# Substitutions in a minibinder against adenylate kinase

Target, adenylate kinase from a Verrucomicrobiota bacterium: MKRRIILLGPPGSGKGTIAARLQQEFGLDHVSSGHLLRREVENGSAIGQRAKLFLEKGELVPDRTVLKLMGEWMKSVPLEHGFMLDGFPRTLSQARALDEWLAARNAPIEAVILYDCDLAIVLDRITGRWSCPKCGRVYHIYSVPPKVAGICDDCPVKLTQRADDSEPVVRKRFEIYTRQTRPMAKHYRQQGKLTVVEAALPPEERFAKTVAALN

Starting minibinder, 93 residues: NEDEEKLEKYTRIIHAFLLYSDKETIGELLPKKDAKNYKKYEKLFKKLDKLADKDKGDLKTADKFVKTAKKMRKLAKKDGQKKLAAFADRLLQ

A model of the two together, with the target as the first chain:
């Protein structure tokens, strides 16, 4: 089974839900740049203080902040155990830098899964998206509900909707995502590592296609 | 065009540096404090970090970054600092 993975997809594509399930079933560490950044904000770190204003406005945190955070994280974990990167890399330049960093450690990315999703579908999903403020796990009230309505399955705390799930913020992020992701997808397609999964598919079918791409 | 391709390449170099640039990694790459040119290496790393922090995707800042990295590579090779030279080579590729 492939174990060093990048997950690509716009906000609302459902990739976070798939990642949570892959972690639960196969033990791959879900590494979300958004969750790590929010943790830094909670801890009051220098990275967190720098990121706070951007996160509050629903804007993308500057590349230099994300890159420093991800470099620290990647040094702290056993890369051979397996991971799924979510929210990083965000650009072709970041993807190339990451590829070189991992190659120097004999741990190249093995698979890249792109959850392809039209803006209309992304917007329809926003009102139903809820997340755990403690662990960051993402639910959707219809497609991937929690076991108990409004409560995180893992951290029995109330679920919340993120401030950056507003329609203007999501439209802005989708535009940036599309512009930045196309060259990255081409980069990994040329390496024979890219699989595209339609995000409009039913959740079980999306998961099955994802698992098939890892074998 | 040539300027866009150059900027993309140089931006990758800055991004690679940022992935490696935590204090522990820099401490491992710097020569021992009593080594030849230690203070110069320390200054070059600080300049690279400062340039990476102020980078706004502009060719002027990216060019200064790459020139500084090339200076560090040249000094490391001259002084026989193999780890630092290898880092600089990887960064500039």
């Amino acid at each position: 089974m492939k174990r060093r993975i990048i997950l690509l997809g716009p906000p609302g594509s459902g990739k976070g839900t798939i990642a949570a399930r892959l972690q639960q079933e196969f033990g791959l560490d879900h590494v979300s740049s958004g969750h790590l950044l929010r943790r830094e904000v909670e801890n009051g770190s220098a990275i967190g203080q720098r990121a706070k204003l951007f996160l509050e406005k629903g804007e993308l945190v500057p590349d230099r902040t994300v890159l420093k955070l991800m470099g620290e994280w990647m040094k702290s974990v056993p890369l051979e155990h397996g991971f799924m990167l979510d929210g990083f890399p965000r650009t072709l330049s970041q993807a190339r830098a990451l590829d070189e960093w991992l190659a120097a450690r004999n741990a190249p990315i093995e698979a890249v899964i792109l959850y392809d999703c039209d803006l209309a579908i992304v917007l329809d999903r926003i009102t139903g998206r809820w997340s755990c403020p403690k662990c960051g796990r993402v639910y959707h009230i219809y497609s991937v509900p929690p076991k108990v309505a409004g409560i995180c399955d893992d951290c029995p705390v109330k679920l919340t909707q993120r401030a950056d799930d507003s329609e203007p913020v999501v439209r802005k992020r989708f535009e940036i995502y599309t512009r930045q992701t196309r060259p990255m997808a081409k980069h990994y397609r040329q390496q024979g590592k890219l699989t595209v999964v339609e995000a409009a598919l039913p959740p079980e079918e999306r998961f099955a296609k994802t698992v098939a791409a890892l074998n | 065009n040539e300027d866009e391709e150059k900027l993309e390449k140089y931006t990758r170099i800055i991004h690679a540096f940022l992935l490696y640039s935590d204090k522990e990694t820099i401490g491992e790459l710097l020569p021992k404090k009593d080594a030849k040119n230690y203070k110069k290496y320390e200054k070059l790393f600080k300049k690279l970090d400062k340039l990476a922090d102020k980078d706004k995707g502009d060719l002027k800042t990216a060019d200064k970054f790459v020139k500084t990295a090339k200076k560090m590579r040249k000094l490391a090779k001259k002084d026989g600092q193999k780890k630092l030279a290898a880092f600089a080579d990887r960064l500039l590729q």

The site is mostly helical, with the target's nonpolar L67, A97 and W101 bordered by charged R64, K68, K75, R96 and E100. The binder lays helix 1 across it, presenting R12, H15, L18, L19 and Y20. Binder residues D22 and T25 reach target K75, while D49 and D53 in helix 3 meet target K68 and R64, respectively.

All structures and binding outcomes here are computed predictions, not measurements. Each round modifies the best design so far, called the parent, and every substitution is in the binder.

## Round 1: T to N at position 25

T25, in helix 2, hydrogen-bonds to target K75. The model suggests that N here leaves affinity lower than before, so T stays. N25 only grazes K75, and its amide is probably placed less well for that bond than the hydroxyl it replaces.

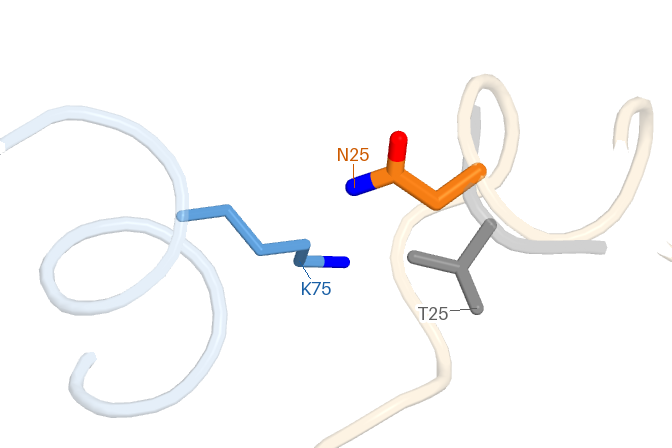
T to N at position 25, with the old side chain gray, the new one orange and target K75 blue. Each close-up shows one of several predicted models, with close polar atoms joined by dashes; the text goes by what most predictions agree on, which may be fewer bonds.

## Round 2: E to R at position 8, R to A at position 12, E to L at position 28

In helix 1, E8 brushes target S93, while R12 lies against target R96 and E100 and forms a salt bridge with the latter. E28, in helix 2, just reaches target K75. Grafting these substitutions onto the parent is predicted to loosen its grip greatly, and they are dropped. The variant cannot be placed reliably on the target. Losing the R12 salt bridge is a plausible cause, but the substitutions are not tested separately.

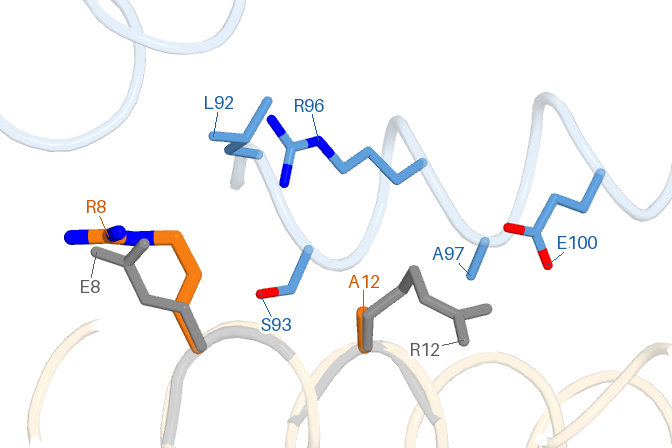
R to A at position 12 and E to R at position 8, overlaid on the parent's pose beside target S93, R96 and E100.

## Round 3: Y to W at position 20

Y20, in helix 1, rests against target W101. If W took its place, binding would probably be improved, and this variant becomes the parent. W20 contacts target E100 and W101 and hydrogen-bonds to the backbone of A97. Binder L19 trades W101 for target M70, M74 and L98, while binder D22 loses its salt bridge to K75. The added hydrogen bond and rearranged packing may outweigh those losses.

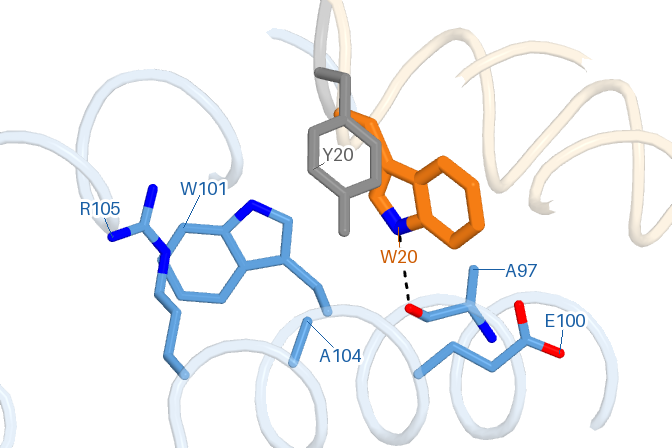
Y to W at position 20, with target A97, E100, W101, A104 and R105.

## Round 4: L to A at position 18

L18, in helix 1, nestles among target R64, L67 and K68. The A18 variant's predicted affinity sinks far below the parent's, so L is kept. A18 reaches only L67, and binder L19 loses target F88. A methyl group seems too short to cover the nonpolar stems of R64 and K68.

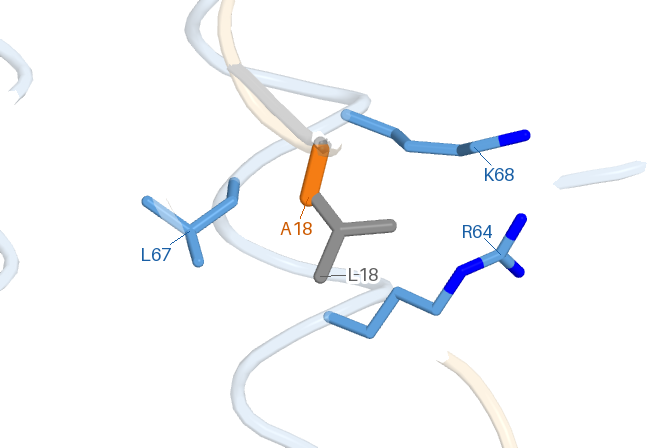
L to A at position 18, with target R64, L67 and K68.

## Round 5: D to Y at position 22

D22, in the loop after helix 1, sits against target E72 and K75. In silico, the Y22 variant's affinity declines sharply relative to the parent, which is retained. No dependable bound arrangement emerges, so contacts cannot explain the drop. An aromatic ring may fit poorly at this charged edge.

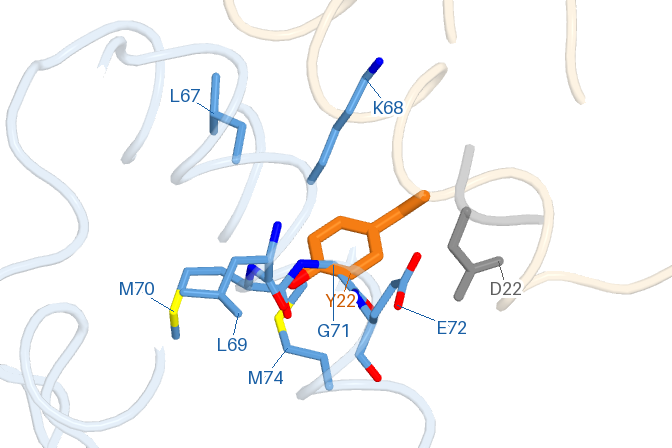
D to Y at position 22, overlaid on the parent's pose near target K68, G71, E72 and M74.

## Round 6: E to W at position 8

Binder E8 makes only glancing contact with target S93. The model suggests that W here leaves affinity much lower than before, and E stays. W8 leans on target L92 and R96, while binder H15 loses target Q94. Removing a negative charge near R96 may matter, though the contacts do not account for so large a loss.

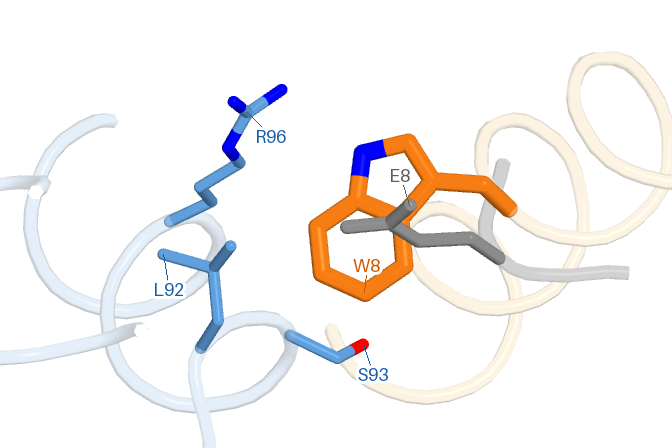
E to W at position 8, with target L92, S93 and R96.

## Round 7: A to L at position 16

A16, in helix 1, touches target A97. Grafting L onto the parent here leaves its modelled grip about the same, and the parent stands. L16 spans target A97, E100 and W101. Binder E8 gains a salt bridge to R96, and binder L19 and W20 reach W101 and A104, respectively. However, binder H15 loses Q94, and L19 loses M70 and M74, so the gains and losses may cancel.

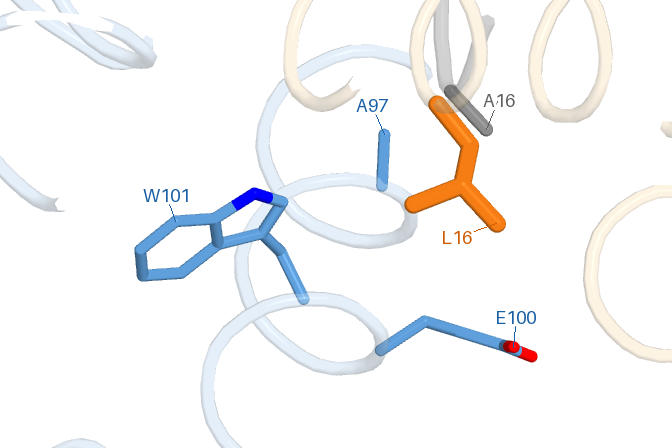
A to L at position 16, with target A97, E100 and W101.

## Round 8: R to K at position 12, D to Q at position 22, D to P at position 53

Binder R12 touches target R96 and pairs with E100, D22 meets target E72 and K75, and D53 rests on target R64. If these substitutions were made, binding would be expected to suffer severely, so none is kept. The model finds no convincing placement for the variant. Shorter reach at 12, lost charge at 22 or a proline disturbing helix 3 could each contribute.

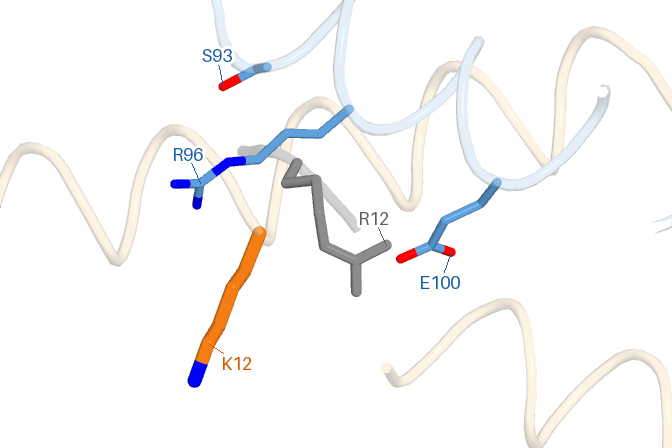
R to K at position 12, overlaid on the parent's pose beside target S93, R96 and E100.

## Round 9: H to Q at position 15

H15, in helix 1, fits against target L67, S93 and Q94. The Q15 variant's computed affinity falls below the parent's, and H remains. Q15 keeps L67 and hydrogen-bonds to target D63 but gives up S93 and Q94, while binder R12 slips off R96. The flat ring probably fills this spot better than a flexible amide.

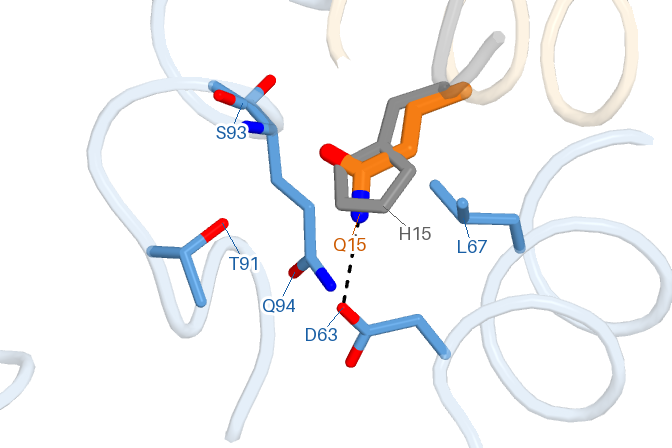
H to Q at position 15, with target D63, L67, S93 and Q94.

## Round 10: D to I at position 22

The parent's D22 lies against target E72 and K75. In silico, the I22 variant's affinity declines, so D is kept. I22 retains both neighbours and adds target G71, and binder E8, T11 and R12 gain contacts too. However, binder L19 loses target M70, F88 and L98. As with Y, a bulkier, uncharged residue may suit this edge less well than D.

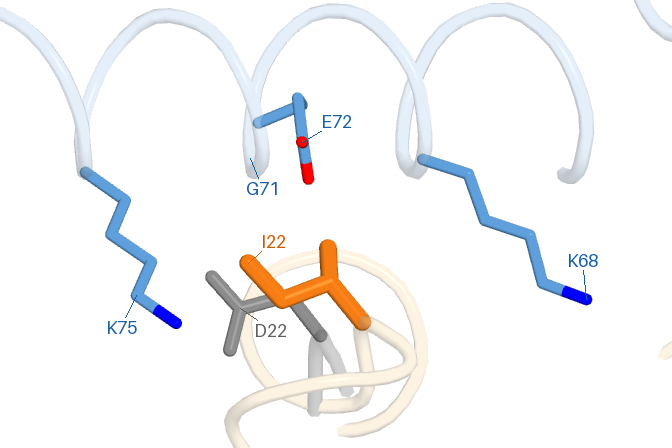
D to I at position 22, with target K68, G71, E72 and K75.

## Round 11: T to R at position 11, H to R at position 15, L to F at position 19

Along helix 1, T11 skims target S93, H15 meets target L67, S93 and Q94, and L19 sits among target L67, M70, M74, F88, A97 and L98. Grafting the set onto the parent greatly loosens its predicted grip, and it is discarded. The variant's position on the target is uncertain. Larger side chains may crowd this face, but none can be blamed individually.

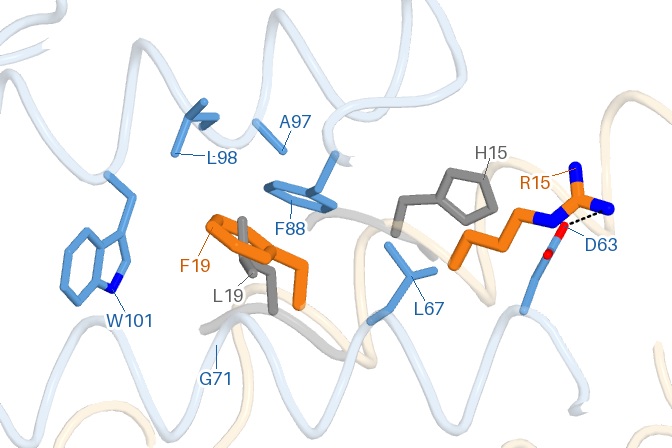
L to F at position 19 and H to R at position 15, overlaid on the parent's pose near target D63, L67, F88 and W101.

## Round 12: R to F at position 90

R90, in helix 5, hydrogen-bonds to the backbone of target E100. If F replaced it, predicted binding would be largely untouched, so the parent stays. F90 rests against E100 instead. Binder E8, T11 and R12 gain contacts as H15 and L19 lose some. The hydrogen bond appears dispensable.

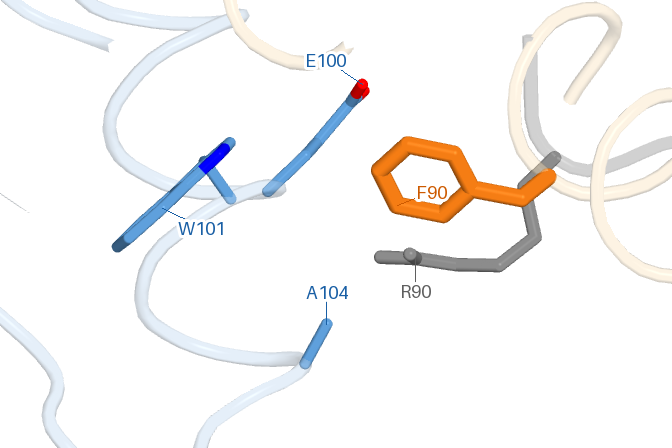
R to F at position 90, with target E100, W101 and A104.

## Round 13: A to L at position 16, W to D at position 20, D to E at position 53

Binder A16 touches target A97, W20 bonds to that residue's backbone and contacts target E100 and W101, and D53 meets target R64. The variant's predicted affinity rises far above the parent's, and all three substitutions are carried forward.

L16 covers target A97, E100 and W101. D20 forms salt bridges with target K75 and R105 and hydrogen-bonds to W101, while E53 bridges to target R50 and R64. Binder E8 pairs with R96, and T11 and R12 add packing, though L19 loses target M70, M74 and F88. Better charge matching probably helps. L16 alone makes little difference, but here it may supply the packing that W20 gives up.

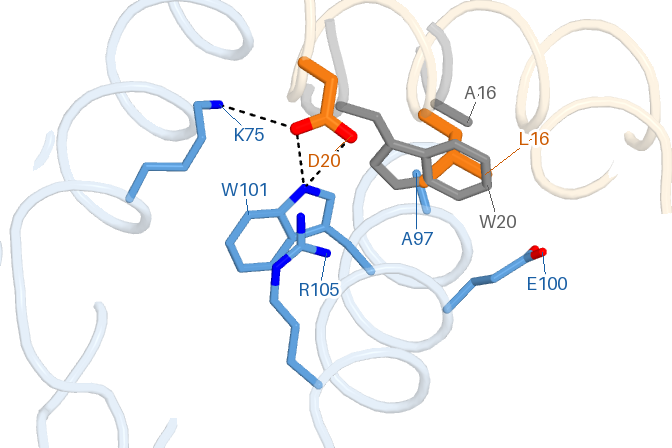
W to D at position 20 and A to L at position 16, with target K75, A97, E100, W101 and R105.

## Round 14: Q to L at position 93

Q93, at the binder's C terminus, has no lasting contact with the target. The model suggests that L here leaves affinity about where it was, and Q stays. L93 also fails to engage the target, which likely explains the result. Binder E53 loses its salt bridge to target R50 at no evident cost.

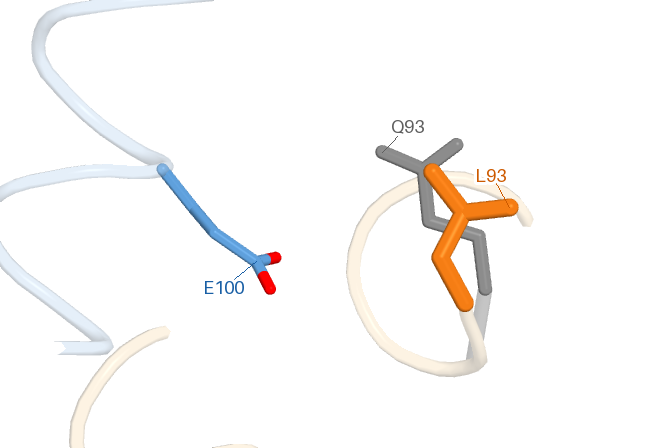
Q to L at position 93, with target E100.

## Round 15: E to D at position 53

Binder E53 forms salt bridges with target R50 and R64 and lies along R64. Grafting D back onto the parent leaves its computed grip essentially unchanged, so E is retained. The shorter D53 keeps both interactions with R64 but loses R50, suggesting that the R50 bridge adds little.

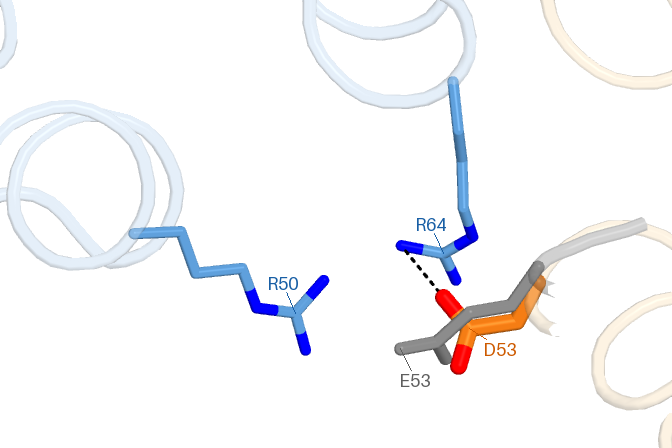
E to D at position 53, with target R50 and R64.

## The resulting design

The best design comes from round 13. It has a confidently modelled interface and is predicted to bind far better than the start. Its net substitutions are A to L at position 16, Y to D at position 20 and D to E at position 53.

Final sequence: NEDEEKLEKYTRIIHLFLLDSDKETIGELLPKKDAKNYKKYEKLFKKLDKLAEKDKGDLKTADKFVKTAKKMRKLAKKDGQKKLAAFADRLLQ

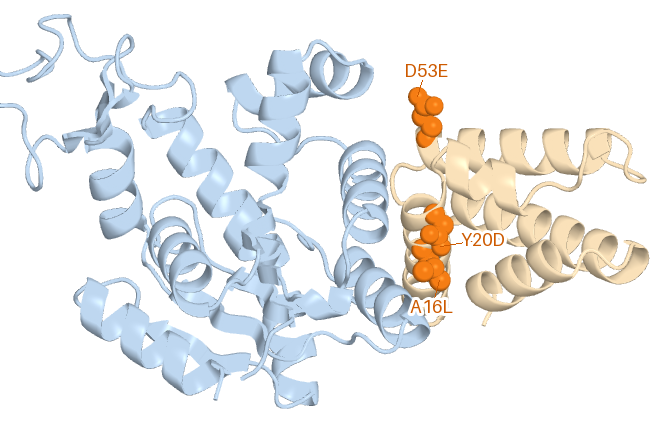
The final complex, with the target pale blue, the binder pale orange and side chains that differ from the start as orange spheres.

## What this target wants from a binder

The predictions favor a helix with a snug, mostly nonpolar centre: binder H15, L16, L18 and L19 over target L67, A97 and W101. Single substitutions support a full-sized leucine at 18 and the histidine ring at 15.

Around that centre, they favor complementary charges. Binder E8 faces target R96, R12 faces target E100, D20 faces target K75 and R105, D22 faces target K75, and D49 faces target K68. Either D or E at 53 serves for target R64, and binder T25 suits K75 better than N does. D20 is the likeliest source of the large gain, perhaps together with L16, but it is never tested alone. Positions 90 and 93 tolerate the substitutions tried.

The predictions argue against shrinking L18, putting W at 8, or putting Y or I at 22, even where this adds contact. Combinations that replace R12, or that enlarge positions 11, 15 and 19 together, also fare badly.